Reshaping a nanobody against a blue copper protein

The nanobody covers a surface made mostly of loops on a blue (type 1) copper domain-containing protein from Nitrososphaerota. Hydrophobic side chains lie there alongside serines, threonines and a lysine. All structures and binding changes here are computed predictions, with nothing measured in a laboratory.

The target sequence is: MEEAPMEEAPMEEAPMEPETVEVSIPKGTSTPGCEANEKCFIPSTVTTSVGSTVIWTNDDSAAHTVTSGTAVNGPDGVFDSSILMSGKTFEHTFDEAGSYDYFCVVHPWMTGKVIVV

The starting nanobody is: QVQLVESGGGLVQAGGSLRLSCAASERLSSIIIMGWFRQAPGKEREFVAAILLSNGSTDYADSVKGRFTISRDNNKNTISLQMNSLKPEDTAVYYCAALAPEDIGSSGGPFDHWGQGTQVTVSS

In silico complex, binder last:
Amino acid sequence: MEEAPMEEAPMEEAPMEPETVEVSIPKGTSTPGCEANEKCFIPSTVTTSVGSTVIWTNDDSAAHTVTSGTAVNGPDGVFDSSILMSGKTFEHTFDEAGSYDYFCVVHPWMTGKVIVV
Amino acid sequence: QVQLVESGGGLVQAGGSLRLSCAASERLSSIIIMGWFRQAPGKEREFVAAILLSNGSTDYADSVKGRFTISRDNNKNTISLQMNSLKPEDTAVYYCAALAPEDIGSSGGPFDHWGQGTQVTVSS
Repeated sequence: MEEAPMEEAPMEEAPMEPETVEVSIPKGTSTPGCEANEKCFIPSTVTTSVGSTVIWTNDDSAAHTVTSGTAVNGPDGVFDSSILMSGKTFEHTFDEAGSYDYFCVVHPWMTGKVIVV
Repeated sequence: QVQLVESGGGLVQAGGSLRLSCAASERLSSIIIMGWFRQAPGKEREFVAAILLSNGSTDYADSVKGRFTISRDNNKNTISLQMNSLKPEDTAVYYCAALAPEDIGSSGGPFDHWGQGTQVTVSS
């Protein structure tokens, strides 16, 4: 029985249900190439609800950042992990709906997005 | 090529303080990240502190948070590590390290330029 009546009204979001979403910075991302397939942050686009927390883990050996903004315009000040060494995590709780681009300042080809609804 | 020279190491009693300095051969504005690592005999080199030179953001190993402070002086092309409340466990050779734009995409390690190291010994 797979009529998804319990899983989530398919057209109805889980309103106001905070969740925790994990994002990985995988091995090898300090070398260009991951951006061609949007694999610098996995998943590269997170869609979640207001009040949710996203946790980034640096699974690479190189240092990275999770910095809101874009490489072209620079940091926008909404969140910034600072330097995130291998194995370290950074988390941010999104209290406002919106679209949040982010990138690694050290490796500007590495980009991601959090969409908060 | 960036060259790095550390200074300020020495012998200090537990609870004491030391300030390490690292001079860079180039302007700090041409460097992406600088930081400090340390290595005790028989152990792997470990991260201590780093500063992102574009905006001054810092990070620290959990074992030194609240006791160590990394800072920069753009006019002297130096970074410093103020080490307070020193413990015998802080005994190590301390290395200054840097990542420059030309080093992005190099193999595996977090930084590509390293100083020669300066010994810090904390006696009980």

Numbering runs sequentially along each chain, without an antibody scheme. Every mutation is in the binder, and each variant is made from the best design so far, called the parent.

In CDR1, I32 rests against the target's V106. With I to A at position 32, is predicted binding stronger or weaker than the parent's? Weaker, so the parent stays. The variant has no reliably modelled pose, but alanine is probably too short to cover the valine.

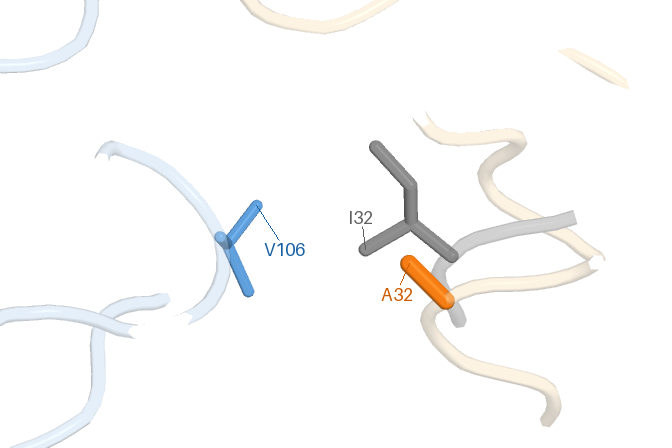
I to A at position 32 beside target V106, with the old side chain gray, the new one orange and the target blue. In every panel, a dashed line is a polar contact in that particular model; some don't hold up in repeat predictions, and the text doesn't count them.

Take S to D at position 57, D to F at 59 and F to A at 111. S57 touches target S82, D59 meets target I83 and forms a salt bridge with K88, and F111 lies on target M85. Is a gain, a loss or no change predicted? A loss, with no dependable pose. Removing a charge pair or an aromatic contact could each be costly, but their effects cannot be separated.

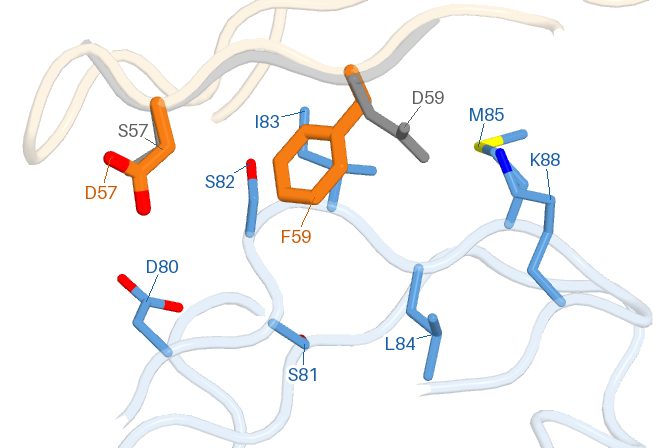
D to F at 59 and S to D at 57, placed on the parent's pose near target S82, I83 and K88.

In CDR3, consider L to F at position 99, G to R at 105 and G to M at 108. L99 grazes target V106, while the backbones of G105 and G108 hydrogen bond to target S30 and S61, respectively. Might this variant be expected to bind more poorly? Yes, poorer binding is expected. Its placement is uncertain, though the added bulk may crowd a closely fitting loop.

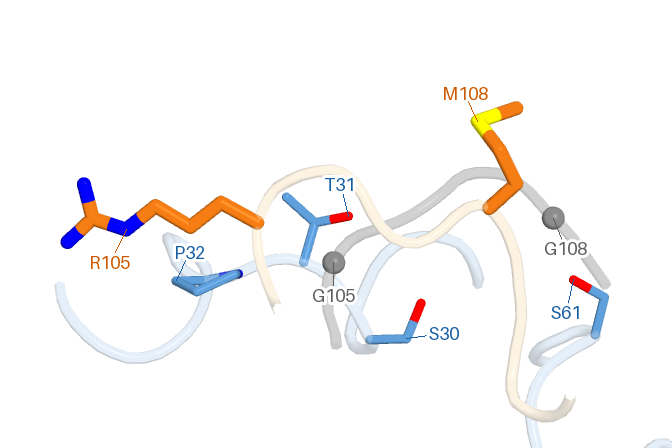
G to R at 105 and G to M at 108, overlaid on the parent's pose near target S30 and S61.

D to N at position 59 alters only the CDR2 aspartate that meets target I83 and K88. Is the variant modelled as a stronger or weaker binder? Weaker, and no trustworthy pose emerges. Asparagine is similar in size but neutral, which suggests that negative charge near the lysine matters.

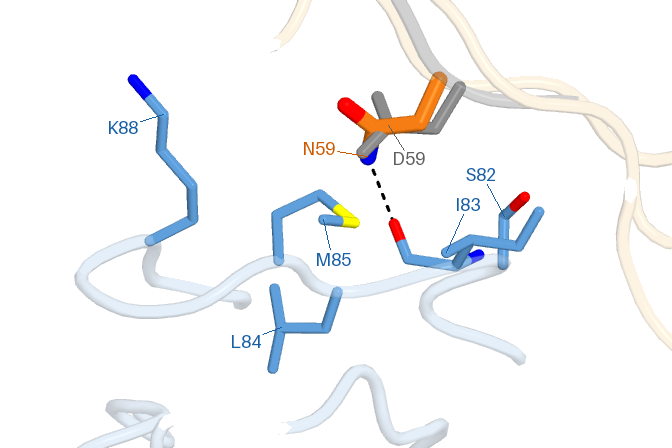
D to N at 59 near target I83, M85 and K88.

Next come I to Y at position 33, L to D at 52 and I to L at 104. On the target, I33 contacts V106, L52 contacts I83, and I104 contacts H107 and W109. Gain, loss or no change in predicted binding? Loss. Without a settled pose the cause is unclear, although aspartate would be a poor partner for the nonpolar I83.

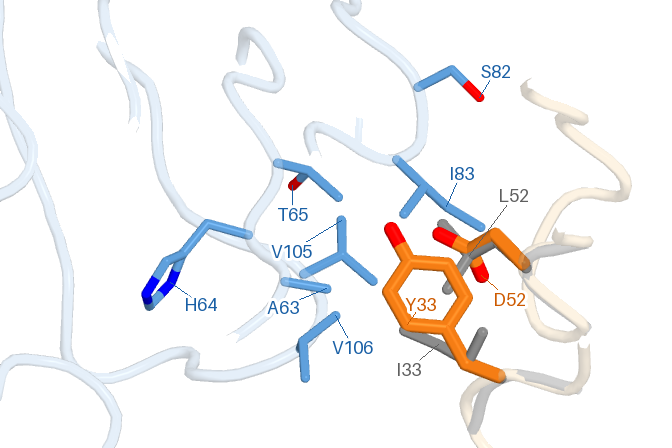
I to Y at 33 and L to D at 52, set on the parent's pose near target I83 and V106.

G to E at position 108 adds a side chain where the CDR3 backbone bonds to target S61. Should we expect poorer binding? No, it should bind better, and this variant becomes the parent. E108 keeps the same backbone hydrogen bond, so the contacts do not explain the gain.

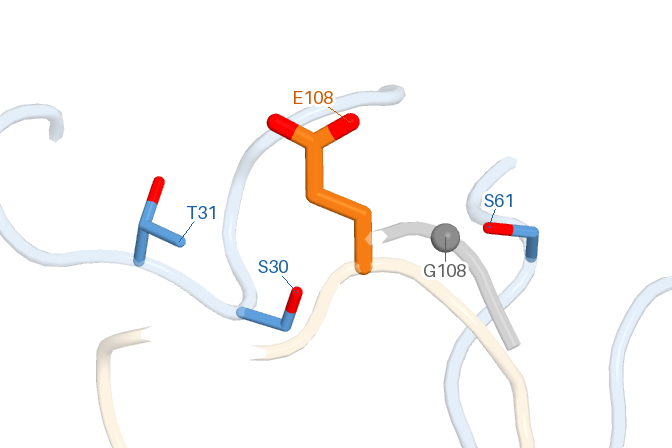
G to E at 108 near target S30, T31 and S61.

I to V at position 104 trims the CDR3 side chain lying against target H107 and W109. Is computed binding stronger or weaker? Stronger, and the mutation is kept. V104 holds on to W109 but leaves H107. Elsewhere, target I83 trades its contact with binder L52 for one with I33, and its backbone gains a hydrogen bond from binder S57. The smaller residue may let the nanobody settle differently.

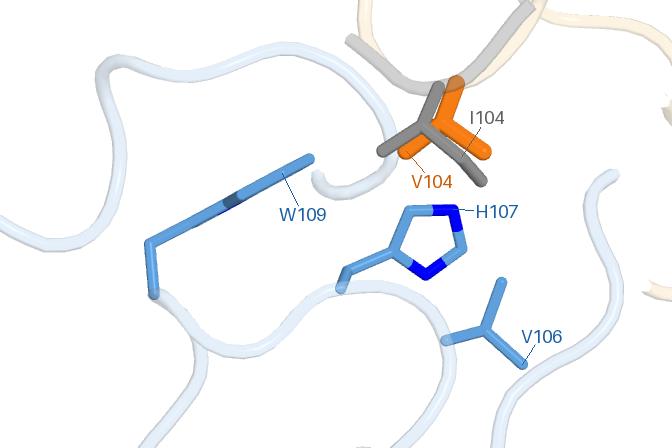
I to V at 104 near target V106, H107 and W109.

Now combine I to T at position 33, G to S at 109 and F to I at 111. I33 sits on target I83, G109 brushes target S61 and A62, and F111 covers target M85. Is the prediction a gain, a loss or no change? A large loss, with no credible pose. Weakening two hydrophobic contacts together is a plausible cause.

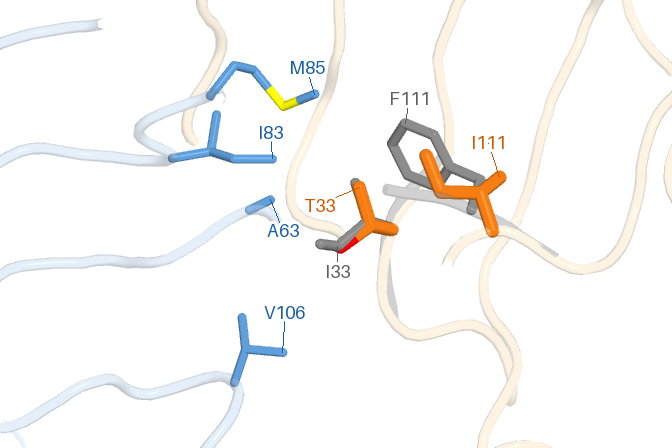
I to T at 33 and F to I at 111, placed on the parent's pose near target I83, M85 and V106.

S to V at position 54 changes a CDR2 residue with no lasting target contact. Might predicted binding suffer? No, it should be similar, and the parent stays. Valine finds no steady partner either, which probably explains the indifference.

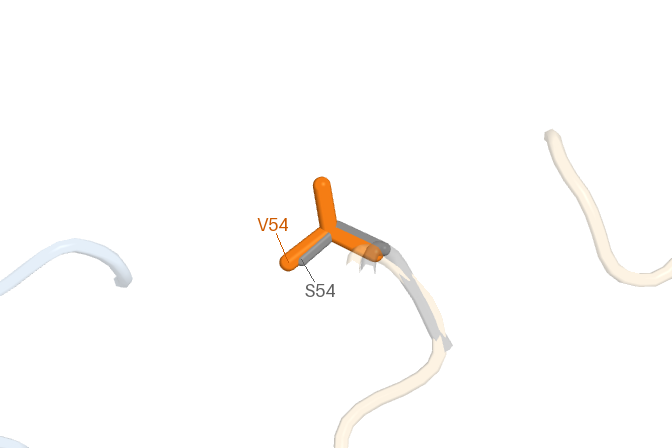
S to V at 54, with no target residue close enough to draw.

Consider I to M at position 32, P to K at 101 and P to E at 110. I32 touches target V106, P101 has no steady partner, and P110 skims target S61, A62 and M85. Is this variant predicted to bind more strongly or more weakly? More strongly, and all three mutations carry forward. M32 still meets V106, K101 stays unengaged, and E110 only grazes S61. Binder L52 regains target I83, while E108 loses its bond to S61. Methionine's flexibility or a CDR3 freed of two prolines might help, but no mutation can be credited alone.

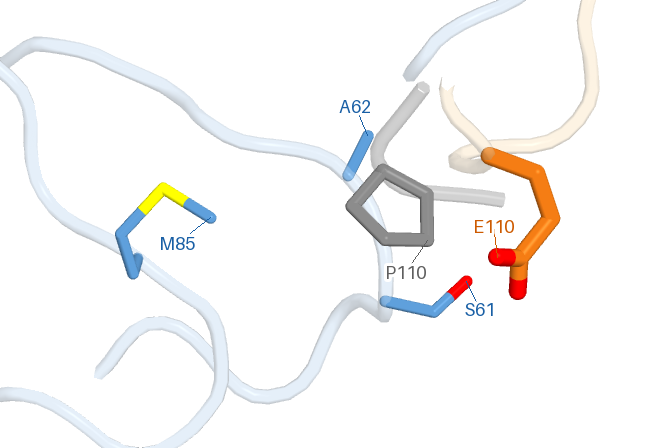
P to E at 110 near target S61, A62 and M85.

G to S at position 109 now comes alone, at a glycine whose backbone bonds to target S30 in this parent. Gain, loss or no change in modelled binding? Essentially no change, so glycine stays. S109 makes no steady contact, suggesting that the bond is dispensable. The earlier large loss thus more likely arose at position 33 or 111, although the parent differed.

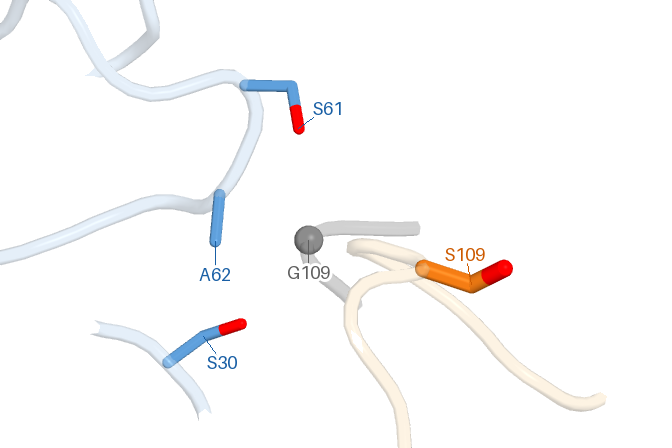
G to S at 109 near target S30, S61 and A62.

D to E at position 59 lengthens a residue that touches target I83, M85 and K88, bonding to the M85 backbone and pairing with the lysine's charge. Might poorer binding be expected? No, it should be about the same, and aspartate is retained. E59 keeps only the I83 contact, and binder S57 and Y60 lose their holds. In exchange, binder F37 reaches target M85, L52 reaches V105, and the T58 backbone bonds to S82, perhaps compensating. Set beside the asparagine result, this hints that negative charge matters more than the particular salt bridge.

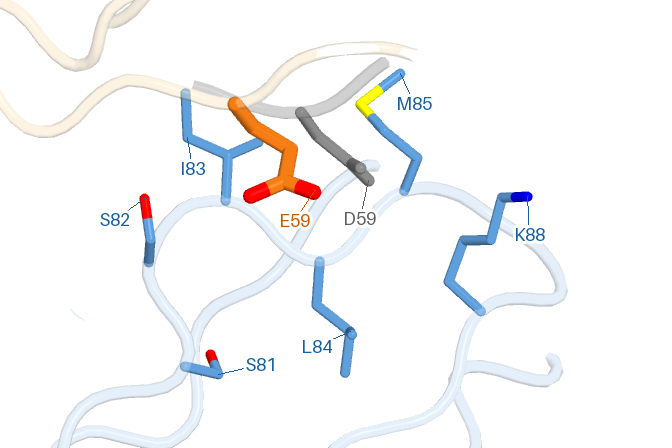
D to E at 59 near target S82, I83, M85 and K88.

Pair I to V at position 33 with D to S at 112. I33 spans target I83 and V106, whereas D112 has no stable contact. Is predicted binding stronger or weaker? Stronger, and both mutations enter the parent. V33 keeps only I83, S112 remains unengaged, and binder A50 now meets target M85. A closer fit around the smaller valine or the removal of a charge could be responsible.

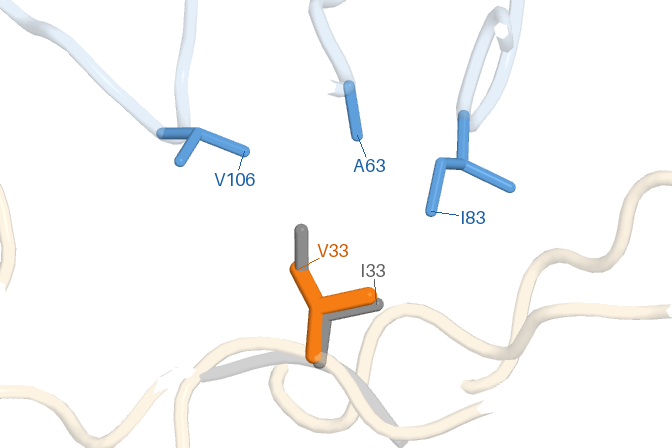
I to V at 33 near target A63, I83 and V106.

Take S to D at position 106 and E to R at 110. S106 lightly touches target S30 and T31, and E110 now lies against target S61 and hydrogen bonds to it. Is a gain, a loss or no change expected? A large loss, and the variant cannot be placed reliably. Arginine may disrupt the fit at S61, or the new aspartate may be poorly accommodated.

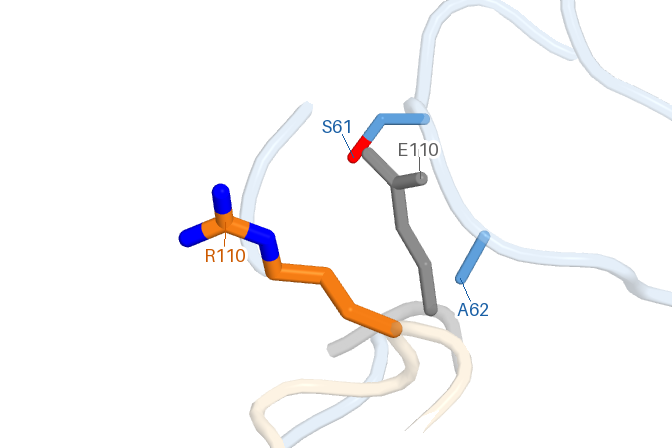
E to R at 110, overlaid on the parent's pose near target S61 and A62.

Consider I to F at position 31, V back to I at 33 and E to Y at 110. I31 has no steady contact, V33 rests on target I83, and E110 bonds to target S61. Might this variant be expected to bind more poorly? Yes, much more poorly, with no convincing pose. Earlier parents tolerate I33, so suspicion falls on the new aromatic rings, particularly the one replacing glutamate, though neither is tested alone.

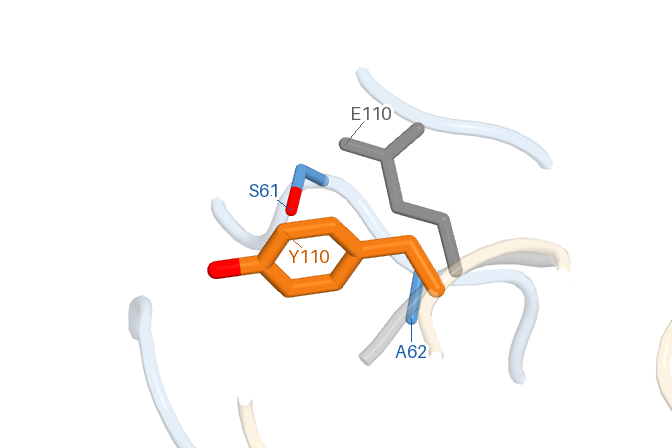
E to Y at 110, set on the parent's pose near target S61 and A62.

The best design overall carries M32, V33, K101, V104, E108, E110 and S112. It has a confidently modelled interface and is predicted to bind far better than the starting nanobody.

Its sequence is: QVQLVESGGGLVQAGGSLRLSCAASERLSSIMVMGWFRQAPGKEREFVAAILLSNGSTDYADSVKGRFTISRDNNKNTISLQMNSLKPEDTAVYYCAALAKEDVGSSEGEFSHWGQGTQVTVSS

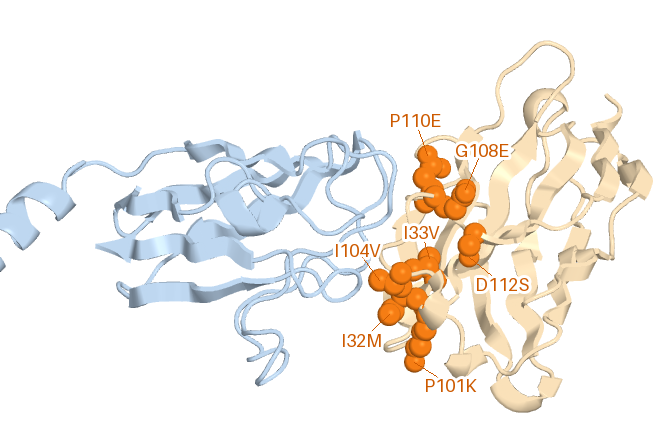
The final complex, with the target pale blue, the binder pale orange and side chains that differ from the start as orange spheres.

The predictions favor nonpolar cover for the target's hydrophobic residues: binder M32 on V106, V33 and L52 on I83, V104 on W109, and F47, A50 and F111 around M85. Size needs tuning by position, since valine improves on isoleucine at 104 while alanine falls short at 32.

Around that core, they favor an acidic residue at binder position 59 near target K88, which binder D62 and the Y60 backbone also engage. Binder S57 bonds to the target's I83 backbone and E110 to its S61, while glutamate at 108 helps for reasons the contacts leave open. The predictions argue against neutralizing position 59. Less certainly, because those mutations come in groups, they also argue against making 33 or 52 polar, removing the ring at 111, or putting arginine or tyrosine at 110.